Mutating a minibinder against an archaeal thioredoxin

The site on Methanocaldococcus jannaschii thioredoxin posed a mixed chemical problem: a binder had to cover exposed nonpolar side chains while satisfying the backbone and charged groups beside them. All structures and binding outcomes described here were computational predictions, not measurements.

Target sequence: MVRVMVVIRIFGTGCPKCNQTYENVKKAVEELGIDAEIVKVTDVNEIAEWVFVTPGVAFDDVIVFEGKIPSVEEIKEELKSYLEGK

Starting 66-residue minibinder: GNDFPMPYEFLKEIRDYLRSRGAVSVLFHNDPPFVVIRMKDGKLHFIDLEGMTEEDLIRVVEEILQ

Predicted structure:
């Protein structure tokens, strides 16, 4: 990936709350019009290296949401803040 | 609901307690609800949280740490 502005990781084993988080992230990325790679992390051992409660969301190496389904607007706000500070 | 069945701050307290007593990783899974605890001695604990109260979880955690 040579042209992405951010890698967004979503942590969860494919449960409904994790799928909703994924859909909300997709929509936020689309609405902001940014280049992002969206990655689902579904292996329990790998997830545990990043968060202690699912669902979780990371921008690059930074955990931004943990233990909740963030709204599209929450994700957009955090993405803008993250990218401005990058 | 969309939220984990126990408050996030309570889960954080349980994680911190477990880490102070030798856990190297703690993962609370939301749906289905369970927790996986890996101890530094190599033991792995898998606890089904379905229908469990906060007091139930405290009791089980204390049993694990005996």
């Amino acid at each position: 990936m040579v042209r992405v502005m951010v890698v967004i990781r979503i942590f969860g084993t494919g449960c409904p709350k994790c799928n909703q988080t994924y859909e909300n992230v997709k929509k936020a990325v689309e609405e902001l019009g940014i280049d992002a790679e969206i990655v689902k992390v579904t292996d329990v051992n790998e997830i545990a290296e990043w968060v202690f409660v699912t669902p979780g969301v990371a921008f690059d190496d930074v955990i931004v949401f943990e233990g909740k389904i963030p709204s599209v607007e929450e994700i957009k706000e955090e993405l803008k803040s993250y990218l401005e500070g990058k | 609901g969309n939220d984990f069945p126990m408050p996030y701050e309570f889960l954080k307290e349980i994680r911190d307690y477990l880490r102070s007593r030798g856990a190297v990783s703690v993962l609370f899974h939301n749906d289905p609800p369970f927790v996986v605890i890996r101890m530094k001695d190599g033991k792995l604990h898998f606890i089904d949280l379905e229908g469990m109260t906060e007091e139930d979880l405290i009791r089980v955690v204390e049993e694990i740490l005996q």

In the starting model, binder F28, on the first strand, made backbone hydrogen bonds with target loop residues F52 and T54, while binder L27 reached a neighboring target helix. The binder's first helix covered target F52 and V53. Each trial mutated the best design so far, called the parent.

Trial 1 introduced R15→Y + N30→D, which slightly hurt predicted binding. Binder helix position 15 still touched target F52. In the loop after the first strand, binder D30 formed a salt bridge with target K17 but lost asparagine's contact with target P55 and its hydrogen bond to the target T54 backbone. Aspartate cannot donate that bond, which may have contributed.

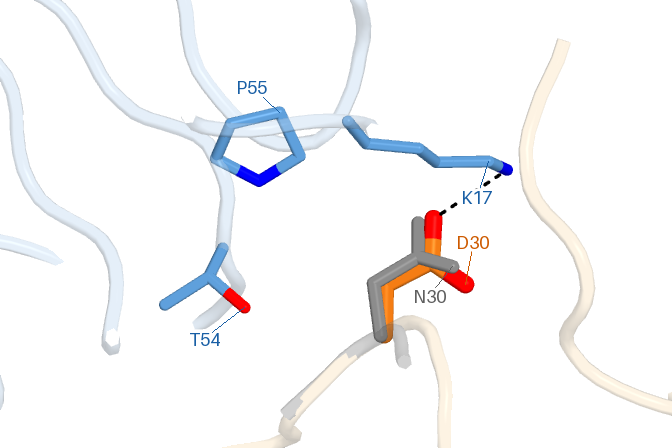
N30→D, with the old side chain gray, the new one orange, and target K17, T54 and P55 blue. Each close-up shows one of several predicted models, with close polar atoms joined by dashes; a bond that most other predictions lack is treated as absent in the text.

With R15→I + F28→V, trial 2 gave far looser predicted binding, and the complex could not be modelled reliably. In the parent, both binder residues lay against target F52, and the F28 ring also met target V53. Shorter, branched side chains may have covered this patch poorly.

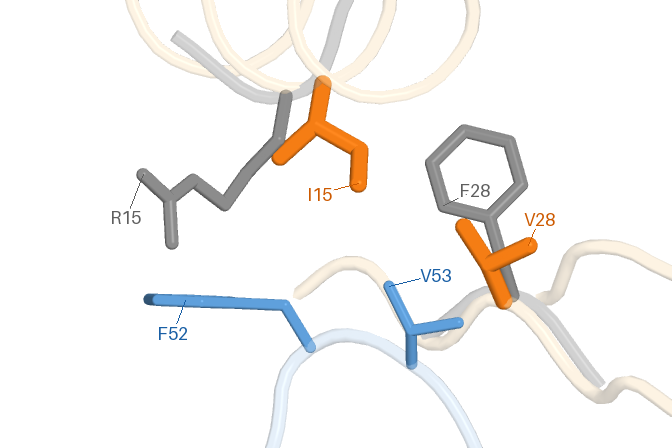
R15→I + F28→V, with target F52 and V53.

Engineered into the parent in trial 3, R15→Y + H29→N tightened predicted binding, and both were carried forward. Binder Y15 kept the contact with target F52. On the binder strand, H29 had hydrogen-bonded to target T13, whereas N29 bonded to both target T13 and T54. The compact amide plausibly suited these threonines, although neither mutation was tested alone.

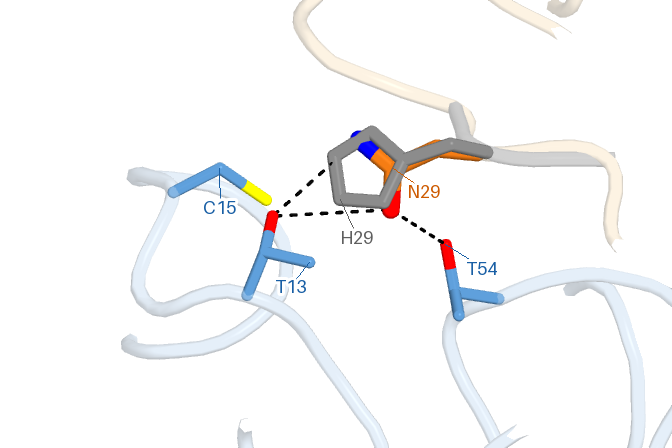
H29→N, with target T13, C15 and T54.

In trial 4, Y15→R + M39→L reduced predicted binding. The restored arginine still met target F52, and binder position 39, on the second strand, made no persistent target contact before or after. Tyrosine may have partnered the target ring better, but an indirect effect of leucine was also possible.

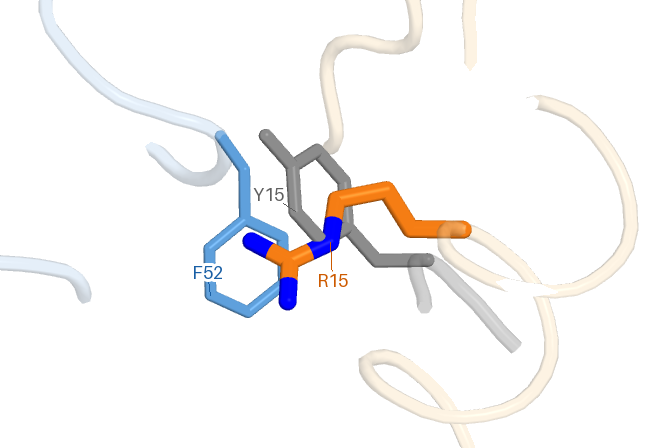
Y15→R, with target F52.

Trial 5 tested D31→N, which hurt predicted binding. This binder loop residue moved its contact from target C15 to K17, and binder L27 lost touch with target V51. Removing a negative charge near the target lysine may have been costly, despite polar contacts gained elsewhere.

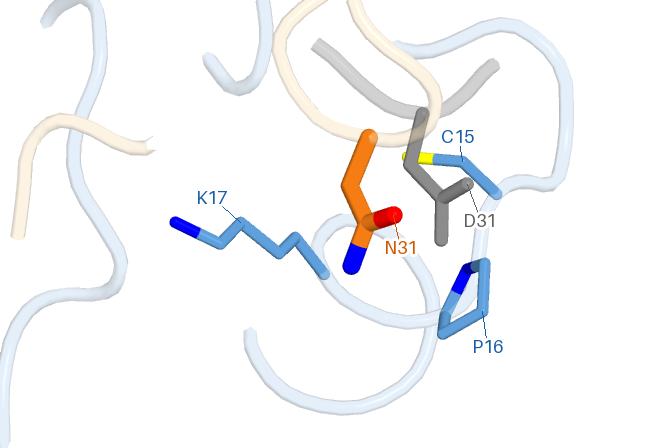
D31→N, with target C15, P16 and K17.

Introducing E13→R in trial 6 gave slightly tighter predicted binding, and this design became the parent. Neither side chain at this binder helix position consistently reached the target, so the contacts did not explain the gain.

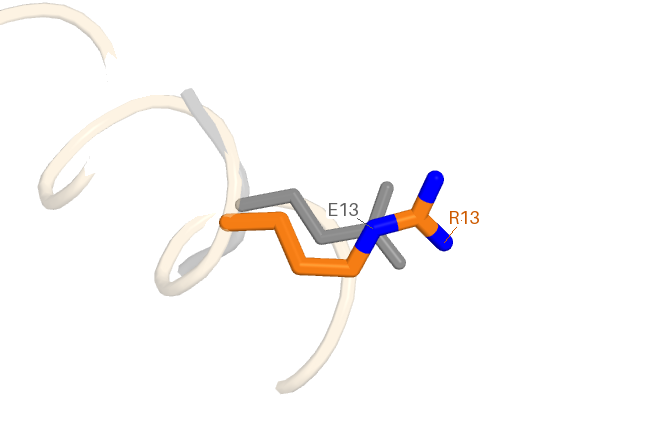
E13→R, with no target residue near enough to draw.

Built into the parent in trial 7, G1→D + N30→H roughly preserved predicted binding. Like asparagine, binder H30 hydrogen-bonded to target K17, touched target P55 and bonded through its backbone to target T54, suggesting that histidine could fill the same role. Binder D1 and D3 gained polar contacts with target K17 without net benefit, and the parent was retained.

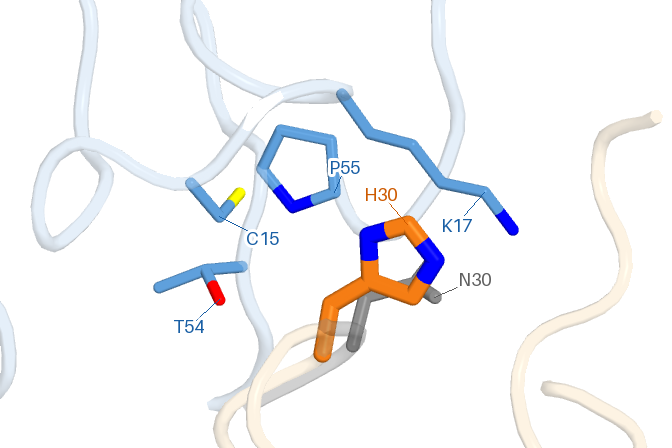
N30→H, with target C15, K17, T54 and P55.

In trial 8, N2→E reduced predicted binding. In the binder's N-terminal loop, asparagine had only grazed target G67, K68 and I69, whereas glutamate rested against K68. Binder F28 lost its packing with target F52, and binder N30 its hydrogen bond to target K17, so the new peripheral contact may have come at the expense of central ones.

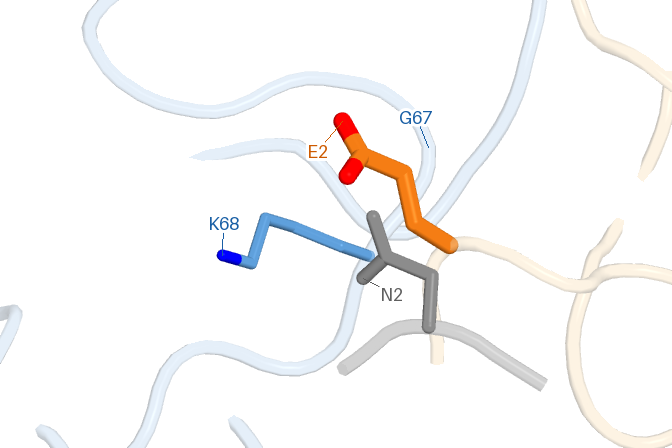
N2→E, with target G67 and K68 and the old binder overlaid on the new pose.

Trial 9 combined N2→P + D3→E, which slightly helped predicted binding, and both were carried forward. Binder P2 had no lasting target contact, while position 3 exchanged a glancing contact with target K17 for packing against target K68. The longer acid may have reached this lysine more easily, or proline may have stiffened the loop.

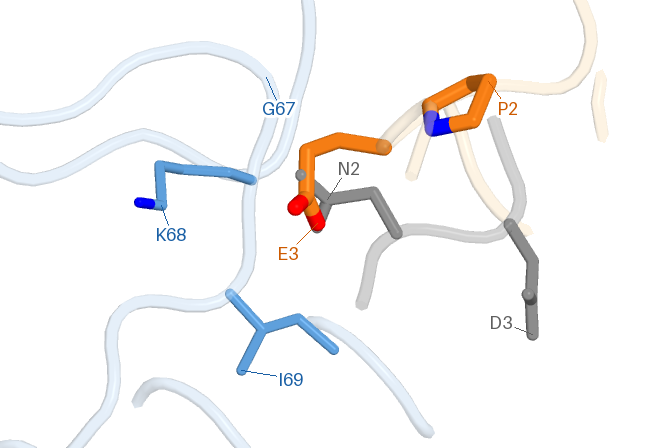
N2→P + D3→E, with target G67, K68 and I69 and the old binder overlaid on the new pose.

With E3→P + Y15→R in trial 10, predicted binding held about steady, and the parent was kept. Binder position 3 left target K68 and only brushed target K17, while binder R15 still met target F52. New contacts from binder L11 and D31 may have offset the losses. Tyrosine at position 15 thus appeared dispensable in this setting.

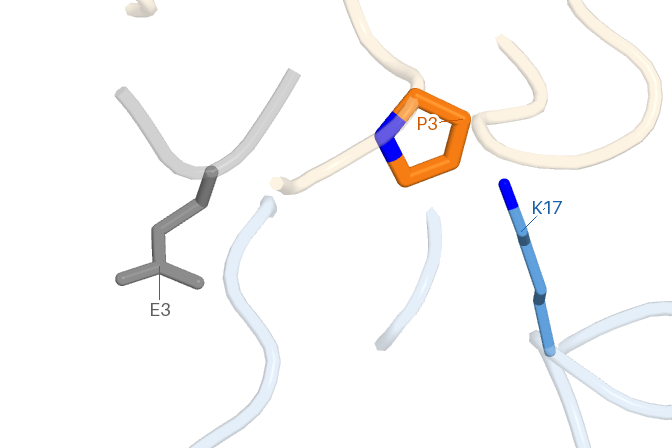
E3→P, with target K17 and the old binder overlaid on the new pose.

Placed in the parent in trial 11, Y15→F + L27→W greatly loosened predicted binding and left no dependable model of the complex. Binder L27 had nestled among target V44, I47, V51, F52, V53 and T54. Tryptophan was probably too bulky there, although loss of the binder's Y15 hydroxyl was not assessed separately.

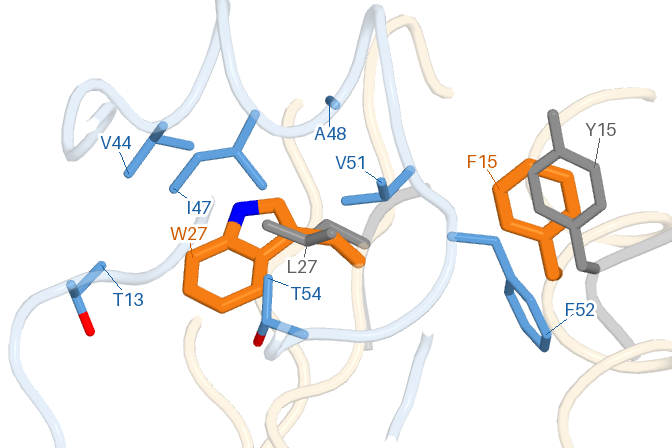
Y15→F + L27→W, with target residues including V44, I47, V51 and F52.

In trial 12, M6→L + N30→E reduced predicted binding. Binder loop position 6 made no regular target contact in either form. Binder E30 formed a salt bridge with target K17 but gave up target T54 and P55. As in trial 1, an ion pair seemed a poor substitute for asparagine's contacts.

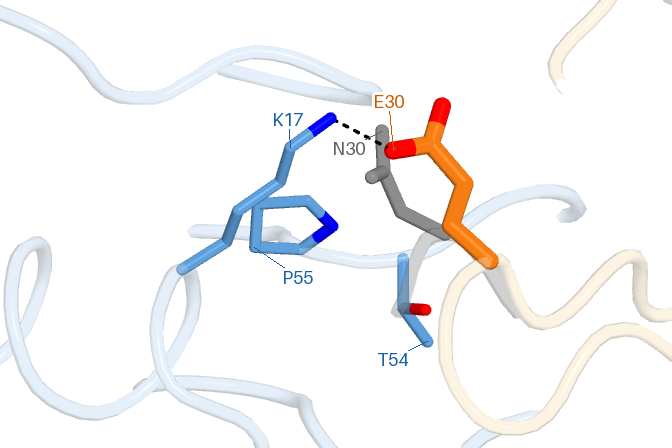
N30→E, with target K17, T54 and P55.

Trial 13 tested L27→I + V36→M, which severely hurt predicted binding and left the binder's placement uncertain. Both binder strand residues had touched target V44. Isoleucine branches closer to the backbone than leucine, and methionine is longer than valine, so either could have spoiled the fit despite being nonpolar.

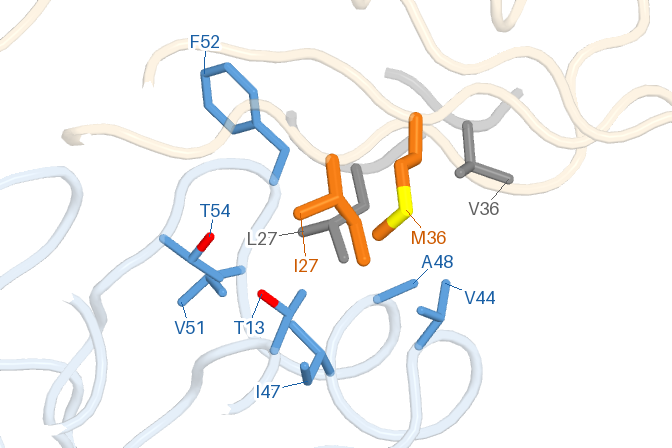
L27→I + V36→M, with target residues including V44, I47, A48 and V51.

Introducing Y15→V + L27→W in trial 14 gave far looser predicted binding, with no trustworthy bound structure. The mutation shared with trial 11 again suggested crowding at binder position 27, though valine could also have covered less of target F52 than tyrosine had.

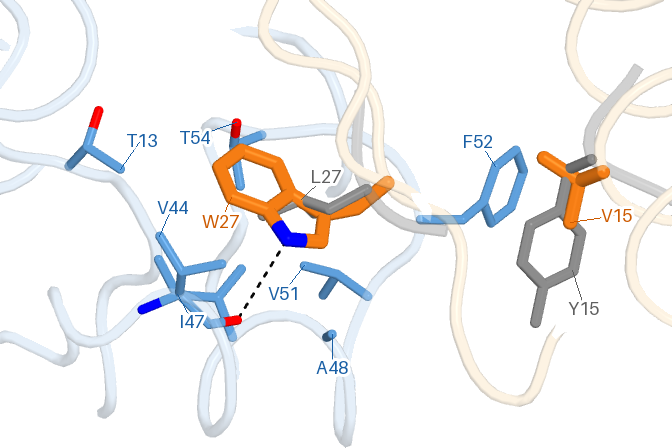
Y15→V + L27→W, with target residues including V44, I47, F52 and T54.

Engineered into the parent in trial 15, E3→P + L11→Y sharply loosened predicted binding, and no reliable arrangement emerged. Because proline at binder position 3 had been tolerated in trial 10, tyrosine was the likelier cause. Binder helix residue L11 had only skimmed target F52 and V53, and a large ring may have crowded them or disturbed the binder's fold.

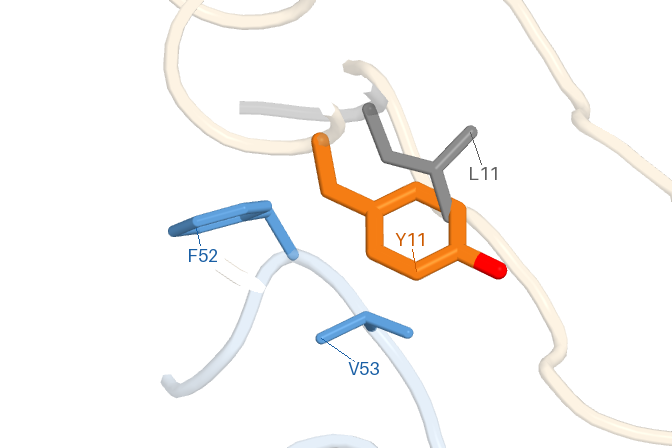
L11→Y, with target F52 and V53.

In trial 16, Y17→K + N30→H did not appreciably alter predicted binding, and the parent stood. Binder helix position 17 had no sustained target contact either way. Binder H30 lost contact with target K17 but retained target T54 and P55, suggesting that these mattered more than the target lysine.

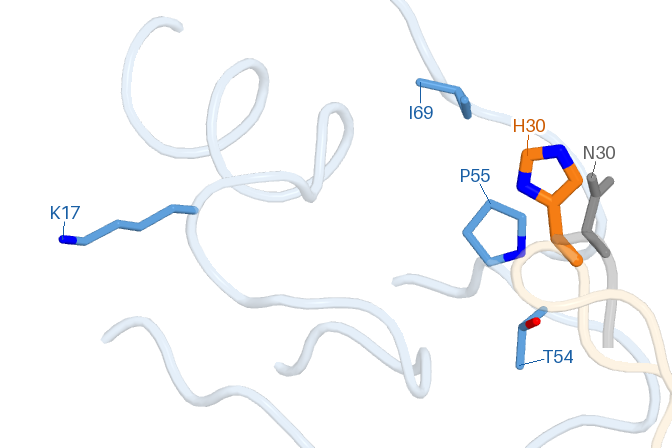
N30→H, with target K17, T54, P55 and I69.

Trial 17 paired K12→F + Y15→I, which greatly hurt predicted binding. Both binder helix positions still met target F52, and F12 also reached target V53. However, binder Y8 shifted toward target G67, losing its packing against target F52 and V53 and its hydrogen bond to target E66. That displacement may have outweighed the added nonpolar contact.

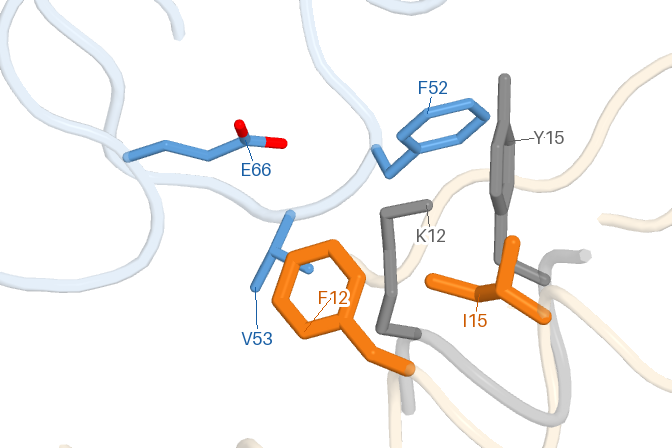
K12→F + Y15→I, with target F52, V53 and E66.

With K12→F + F28→A, trial 18 gave far looser predicted binding and no credible model of the complex. Alanine removed the binder ring that had covered target F52 and V53. This echoed trial 2, but K12→F had also accompanied a large loss in trial 17, so the cause remained unresolved.

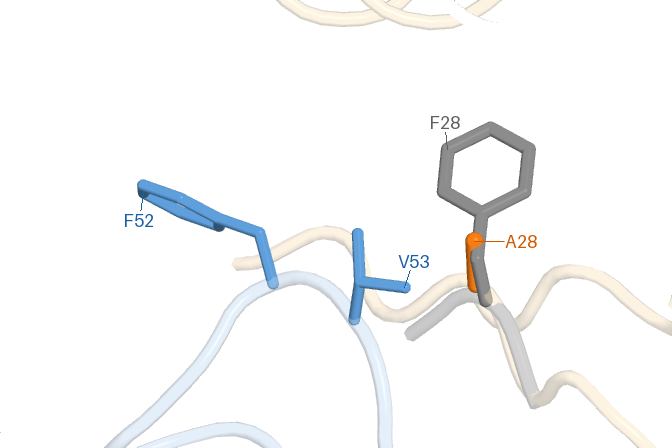
F28→A, with target F52 and V53.

The best design came from trial 9 and carried N2→P + D3→E + E13→R + R15→Y + H29→N. Its predicted binding was far better than that of the starting design, and its interface was modelled with moderate confidence.

Final sequence: GPEFPMPYEFLKRIYDYLRSRGAVSVLFNNDPPFVVIRMKDGKLHFIDLEGMTEEDLIRVVEEILQ

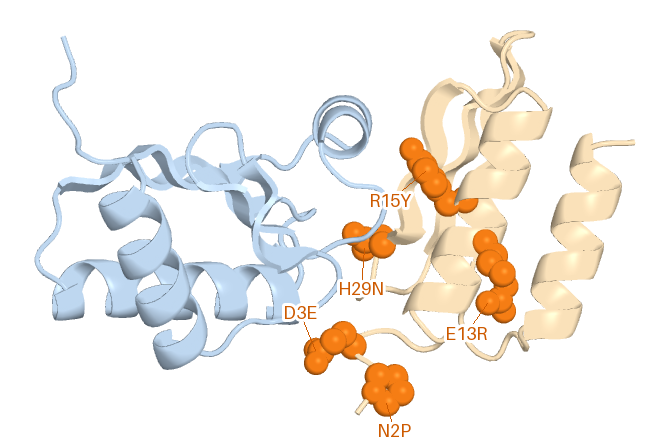
The final complex, with the target pale blue, the binder pale orange and side chains differing from the start as orange spheres.

Overall, the predictions favored a binder strand paired with the target backbone at F52 and T54. Along it, they favored leucine at position 27 for the nonpolar hollow by target V44 and I47, phenylalanine at 28 over target F52 and V53, and a small amide at 29 between target T13 and T54. The following binder loop did best with a neutral polar residue, asparagine or histidine, at 30 and aspartate at 31. Binder Y8, K12 and Y15 surrounded target F52, with arginine tolerated at 15 in one setting. At the edges, binder E3 met target K68, and binder Y8 and R38 hydrogen-bonded to target E66 and N45, respectively.

The predictions disfavored binder variants with tryptophan or isoleucine at 27, small residues at 28, acids at 30, aromatic rings at 11 or 12, or β-branched residues at 15, although all these inferences rested on paired mutations. Glutamate at 2 and asparagine at 31 each weakened predicted binding on its own.